# Side-chain recognition in a minibinder for a MarR-type protein

The target is an HTH marR-type domain-containing protein from Bacillales.

Target sequence: MENLSIHEIVERYIQLTHEVWKRGEALIRDEIGEVLTNDQHYLLRYIYRQKRCTPTELAAAFSVQKSAITAIINRLVEKNLIKRTQDVDDRRVIYLTLTDQGEILYEQTEAKIFKLVESIITKFNQQEIESFLKMYGKLAEILKETQ

Starting binder: GVPLTEEERREYREIVEKYFEGFGLPPEQIEKMIKVVLKAVESESSSPENLWEILKEYGISDEEFEEMADHNPLMFAQHILHVVVVWKLVRKNR

Predicted complex (target, then binder):
């Protein structure tokens, strides 16, 4: 069997990354899309884990401009899934927190996504998944150092 | 940044075109995104702010970008940035 050239490896890597991303996003959309877009769910997850955050923190976390995040924030506020709260010490600072309804919906959609991911992961044997996680972790570290 | 050579432009253009065809974008949007990615790869910065400036430079509004992303612009932007960083790494090792 011939060894792949660096050009073939790069092309294959880009193709695989696209395919995994596109198919994974479609599977998530199939699970939760009647109630949330994928981005809306990811934003709720981030706020849930942080307890509260500012729009600036969200833009940084998702590597986008504040204007792009603001549109999603407005839609989540309109759905009564998140709310704006003034900072106690500086009334010009606005925090975003989940509402009770938002927390319930997030937990429901996160459970569906967890089951989806579990169903995919269990198709690998233990050795395969450990090897994948090791190599994927190395990739993540290399990418972090390049940025 | 280091400008792309004519050979690099031809090679990367072909790969980028196939990449965005996979998203189902119409040819006009694919052409814009090819220009965006190639410009980003040439750029000194890999920052999200730089990507958004380049998108604006090529006339891609927030609304158009959201439609390209099938209403998931956050993950779409992160994926584009990932591809750009990978190509910068490849160029650095040549």
């Amino acid at each position: 069997m011939e060894n792949l050239s660096i050009h073939e490896i790069v092309e294959r890597y880009i193709q695989l990354t696209h395919e995994v991303w596109k198919r994974g996003e479609a599977l998530i959309r199939d699970e939760i899309g009647e109630v949330l877009t994928n981005d809306q769910h990811y934003l709720l997850r981030y706020i849930y884990r942080q307890k509260r955050c500012t729009p600036t923190e969200l833009a940084a976390a998702f590597s986008v401009q504040k204007s792009a995040i603001t549109a999603i924030i407005n839609r989540l506020v309109e759905k009564n899934l998140i709310k704006r709260t003034q900072d106690v010490d500086d009334r010009r600072v606005i925090y975003l927190t989940l509402t009770d309804q938002g927390e319930i919906l997030y937990e429901q959609t996160e459970a569906k996504i967890f089951k989806l991911v579990e169903s995919i992961i269990t198709k690998f044997n233990q050795q395969e998944i450990e090897s994948f996680l090791k190599m994927y972790g190395k990739l993540a570290e290399i990418l972090k150092e390049t940025q | 940044g280091v400008p792309l050579t004519e050979e690099e432009r031809r090679e990367y253009r072909e790969i980028v075109e196939k990449y965005f065809e996979g998203f189902g974008l119409p040819p006009e949007q694919i052409e814009k995104m090819i220009k965006v990615v190639l410009k980003a790869v040439e750029s000194e910065s890999s920052s999200p702010e730089n990507l958004w400036e380049i998108l604006k430079e090529y006339g891609i509004s927030d609304e158009e970008f959201e439609e390209m992303a099938d209403h998931n612009p956050l993950m779409f932007a992160q994926h584009i940035l990932h591809v750009v960083v990978v190509w910068k790494l490849v160029r650095k090792n040549r």

Every structure and effect described here is computed by prediction, not measured.

## 1. G22F+P73K

Binder G22, in helix 1, makes a backbone hydrogen bond to target K22, while P73, in helix 5, grazes target D39. The variant is predicted to reduce affinity, so the starting design remains the template. No reliable complex emerges. Phenylalanine may crowd the glycine site, but neither swap is tested alone.

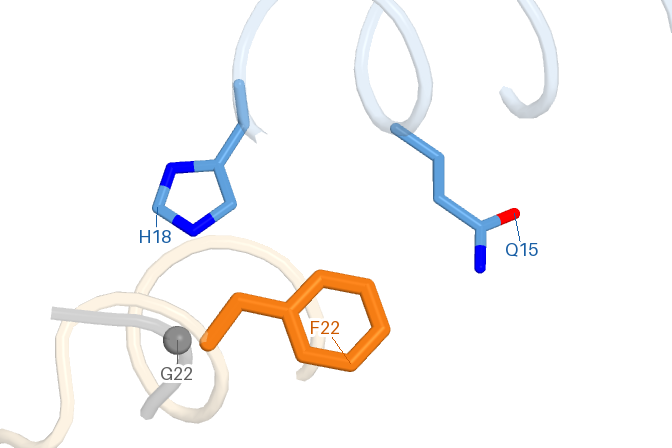
G22F beside target Q15 and H18, with the old side chain gray, the new one orange and target residues blue. Only one of the repeated predictions is pictured each time, with dashes for its possible hydrogen bonds; a bond that most other predictions lack is treated as absent in the text.

## 2. P48L+V86I+L89P

Binder P48, in helix 3, rests on target S63. In helix 5, V86 meets target Y13 and L89 brushes target T146. With these swaps, binding is expected to fall, and the binder's placement becomes uncertain. Proline lacks the amide hydrogen that helices use, making L89P one plausible cause.

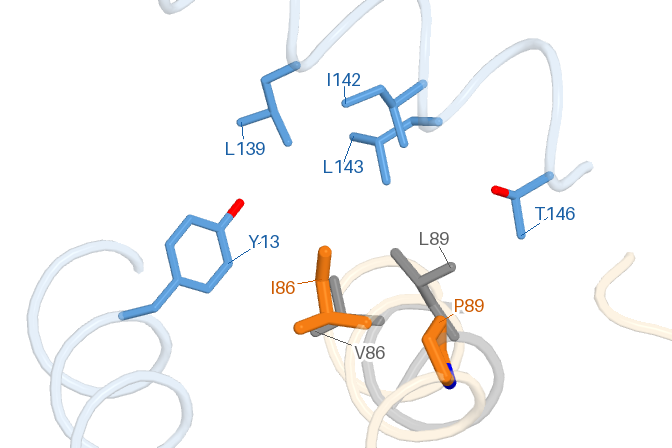
V86I and L89P near target Y13, L139, I142, L143 and T146.

## 3. E53S+V85I

Binder E53, in helix 3, has no lasting partner, and V85 lies against target T146. The variant is modelled to bind about as well as the template, which is kept. S53 remains free and I85 meets target Q147, apparently trading one peripheral contact for another.

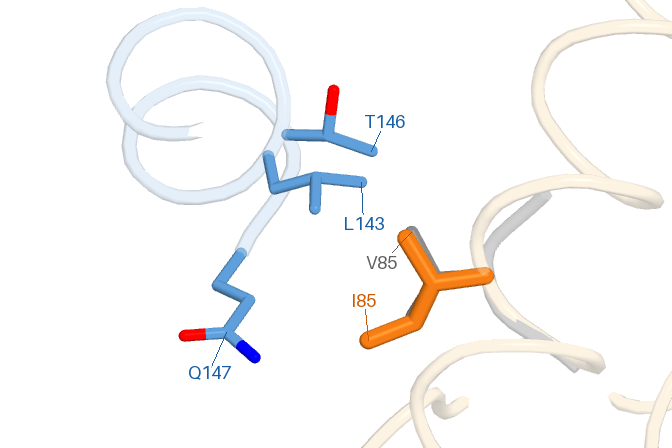
V85I near target L143, T146 and Q147.

## 4. F23K+F76V

Binder F23, in helix 1, leans on target H18 and W21, and F76, in helix 5, skims that tryptophan. Predicted affinity is essentially unchanged, and the template stays. Neither new residue holds a contact, but binder M75 gains target E25 and N38, perhaps offsetting losses along helix 1.

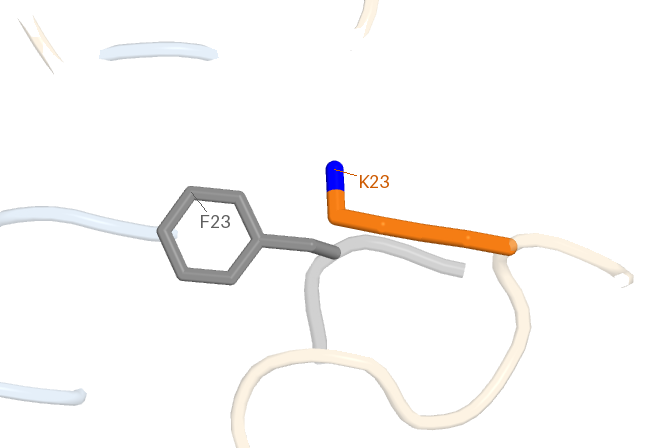
F23K, with the old binder superimposed on the new pose.

## 5. E11R+N72V

Binder E11, in helix 1, hydrogen-bonds to target H7, and the loop residue N72 bonds to the backbone of target N38 and D39. Modelled binding improves, and this variant becomes the template. R11 keeps the H7 bond and adds a salt bridge to target E11, while V72 gives up the loop's bonds. Replacing like charges with opposite ones may help, though contacts also shift elsewhere and neither swap is isolated.

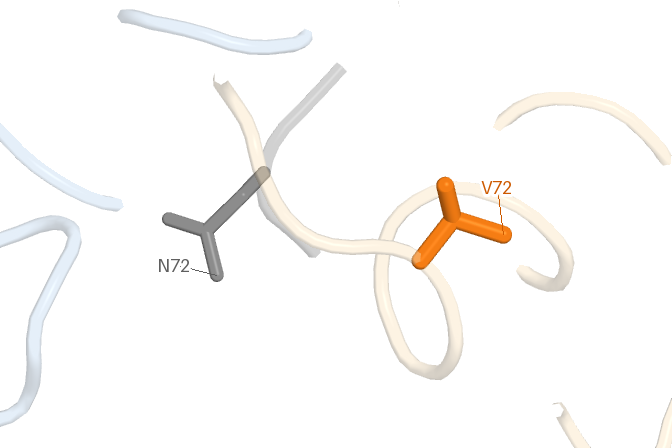
N72V, with the old binder overlaid on the new pose.

## 6. H82L+V86W

In binder helix 5, H82 hydrogen-bonds to target Y13 and touches L143, while V86 sits against target Y13 and I14. The pair is predicted to reduce affinity sharply and yields no dependable pose. Leucine cannot make the histidine's bond, and tryptophan may overfill the valine's space.

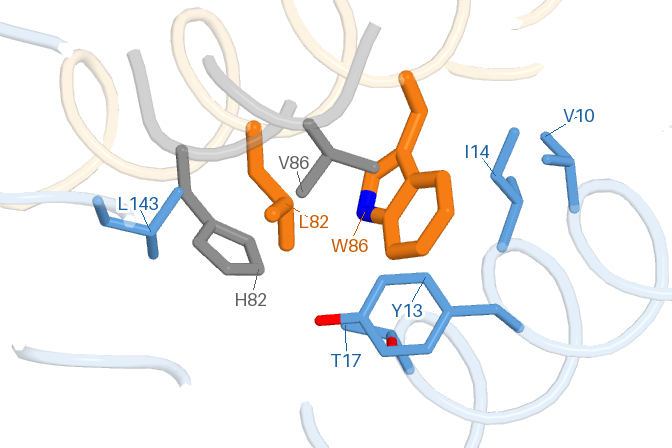
H82L and V86W among target V10, Y13, I14, T17 and L143.

## 7. M75F

Binder M75, early in helix 5, nestles against target Y42 and F62. If phenylalanine replaces it, binding is expected to drop steeply. The complex is no longer predicted with confidence. Both residues are hydrophobic, so shape probably matters: a flexible chain can fit between aromatic groups where a rigid ring may not.

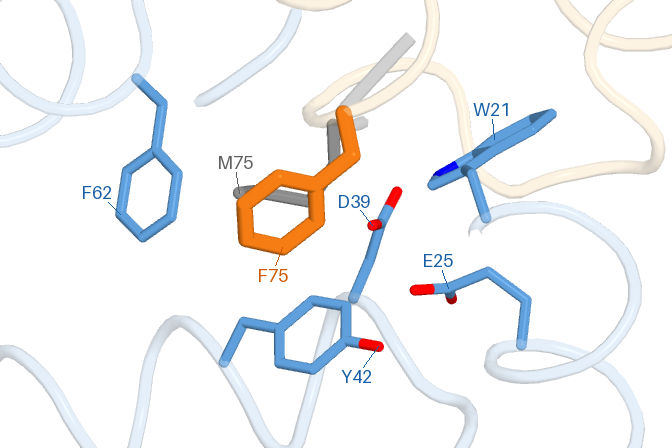
M75F amid target W21, E25, D39, Y42 and F62.

## 8. E21Q

Binder E21, in helix 1, has no persistent target contact. The variant is predicted to be a worse binder than the template. Q21 also finds no partner, and binder H79 loses target W21, but the contacts do not show why removing this charge matters.

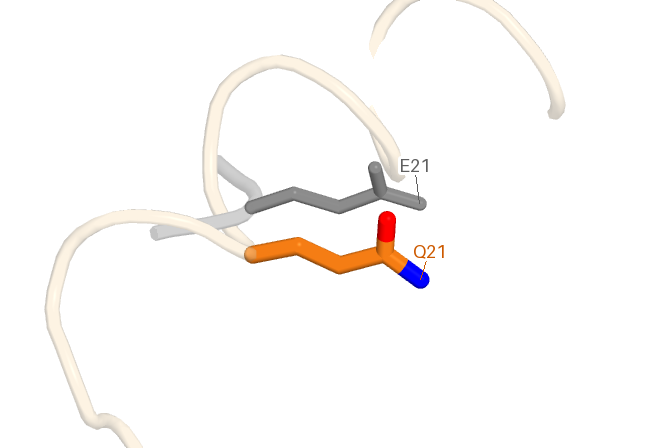
E21Q, with no target residue close enough to draw.

## 9. R11E+Q78F+W87L

Binder R11 engages target H7 and E11. In helix 5, Q78 bonds to the backbone of target A61 and touches F62, while W87 covers target I14. Predicted affinity is greatly reduced, with no trustworthy pose. The swaps remove a positive charge, a hydrogen-bonding amide and a broad ring together, so their costs cannot be separated.

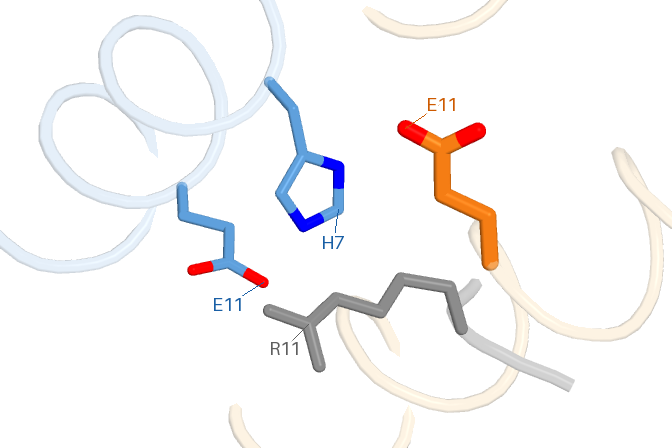
R11E beside target H7 and E11.

## 10. Y19M

Binder Y19, in helix 1, bonds to the backbone of target I14 and lies against H18. Computed binding improves over the template, and M19 is carried forward. Methionine keeps the H18 contact without the bond to I14, suggesting that adaptable packing is worth more here than the tyrosine hydroxyl.

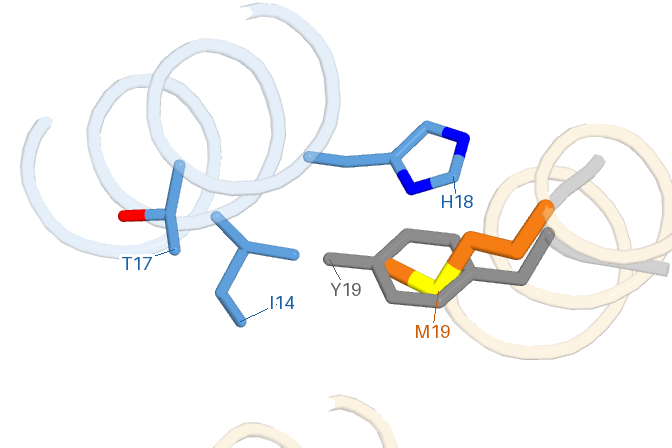
Y19M near target I14, T17 and H18.

## 11. F23L+V72N+V85L

Binder F23 rests on target W21, while V72 and V85 only graze target D39 and Q147, respectively. The variant is predicted to enhance affinity and becomes the template. L23 spans target H18, W21 and K22, N72 recovers its bonds to the target backbone, and L85 reaches target L143. Binder E66 and D70 also regain salt bridges to target R75 and R29. Better packing and restored polar contacts may share the credit.

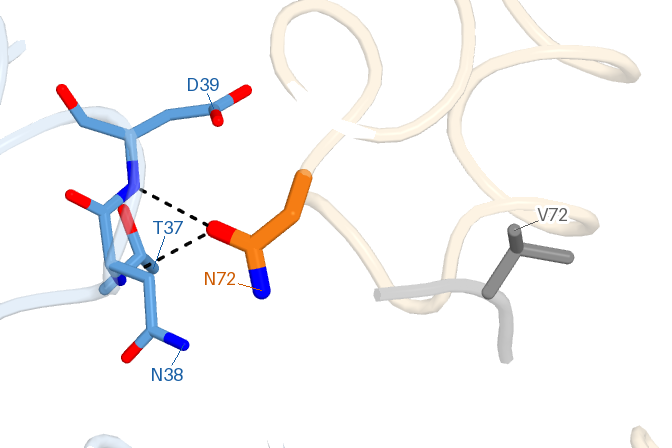
V72N near target T37, N38 and D39, with the old binder overlaid on the new pose.

## 12. E49Q+W52Y+H71G

In binder helix 3, E49 lacks a stable partner and W52 covers target V64, Q65 and A68. The loop residue H71 brushes target T37 and D39. Binding is expected to stay roughly flat, leaving the template in place. Q49 bonds to target Q65, G71 remains marginal, and Y52 keeps the tryptophan's partners, so either ring seems to serve.

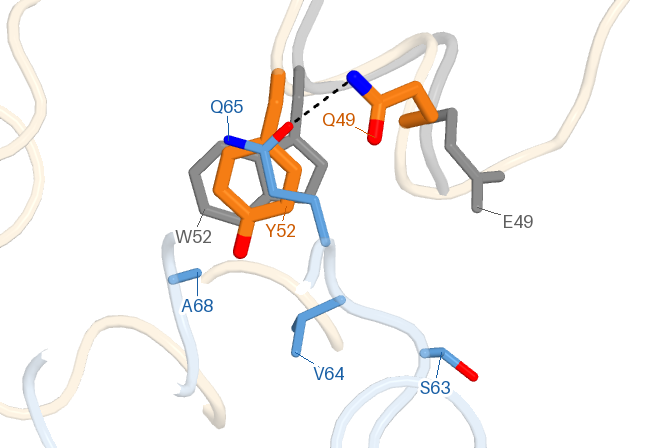
W52Y and E49Q beside target S63, V64, Q65 and A68.

## 13. E66W+W87K+L89I

Binder E66, in helix 4, pairs with target R75, while W87 and L89 lie on target I14 and I142, respectively. The variant is modelled as a far worse binder than the template. W66 meets target A71 and I72, K87 holds no contact, and I89 shifts to target T146. The new packing probably cannot repay the lost salt bridge and hydrophobic cover.

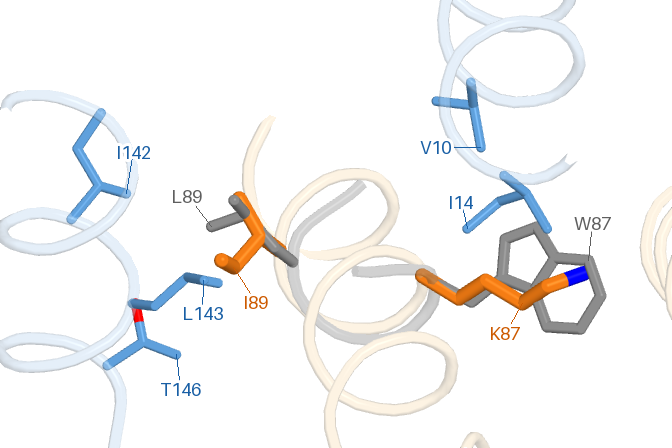
W87K and L89I near target V10, I14, I142, L143 and T146.

## 14. P48L

Binder P48 sits against target S63. Predicted affinity after the swap is reduced. L48 keeps that contact, but binder W52 loses target Q65 and binder L74 loses target I69. Proline's rigidity may help position helix 3, which could also bear on variant 2.

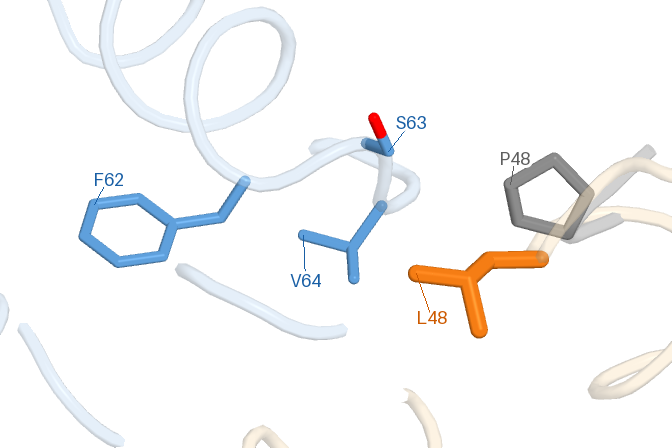
P48L beside target F62, S63 and V64.

## 15. R11E+W52Y

Binder R11 pairs with target E11, and W52 covers target V64, Q65 and A68. Computed binding holds about steady, so the template stands. Binder E11 bonds to target H7, and Y52 keeps target V64 and Q65. The salt bridge appears dispensable in this setting, which casts suspicion on Q78F and W87L in variant 9.

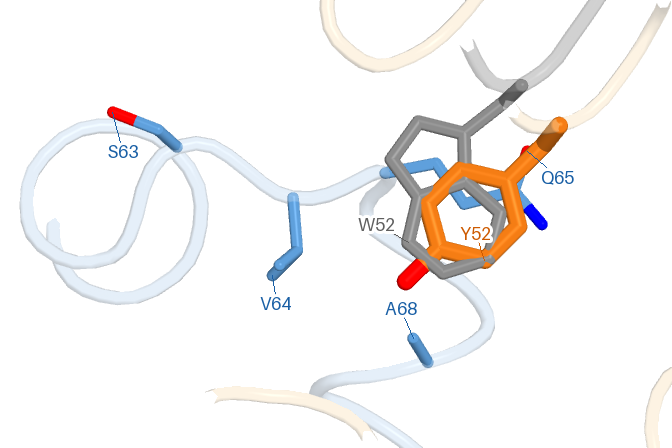
W52Y near target S63, V64, Q65 and A68.

## What the predictions favor

The best design is variant 11, which carries E11R+Y19M+F23L+V85L. It forms a confidently modelled complex and is predicted to bind far better than the start.

Final binder: GVPLTEEERRRYREIVEKMFEGLGLPPEQIEKMIKVVLKAVESESSSPENLWEILKEYGISDEEFEEMADHNPLMFAQHILHVVLVWKLVRKNR

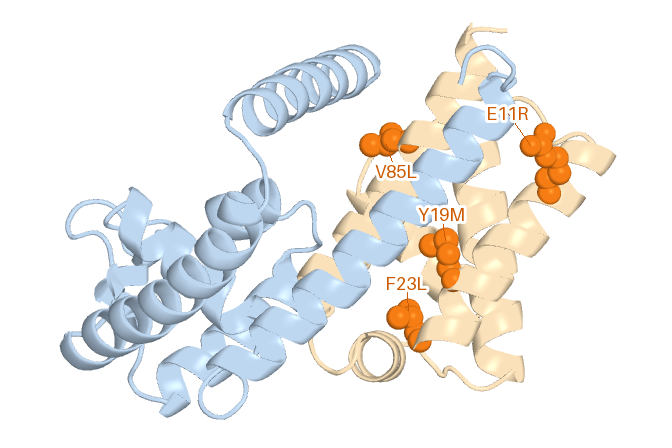
The final complex, with the target pale blue, the binder pale orange and side chains that differ from the start as orange spheres.

Binder helix 5 carries much of the modelled interface. The predictions favor flexible M75 against target Y42 and F62, beside the untested L74 and H79. Grouped swaps support, less firmly, hydrogen-bonding Q78 and H82, compact V86, broad W87 over target I14, and L85 toward target L143.

In helix 1, the models favor methionine at 19 and, tentatively, leucine at 23 for the target surface around H18 and W21. Position 11 accepts arginine or glutamate. Elsewhere, the best design keeps an aromatic ring at 52, N72 against the target backbone, and acidic E66 and D70 opposite target arginines.

The clearest swaps to avoid are M75F, P48L and E21Q, each predicted to weaken binding on its own. Bulky rings at binder positions 22, 66, 78 and 86, proline at 89 and loss of W87 are also suspect, though they appear only in combinations.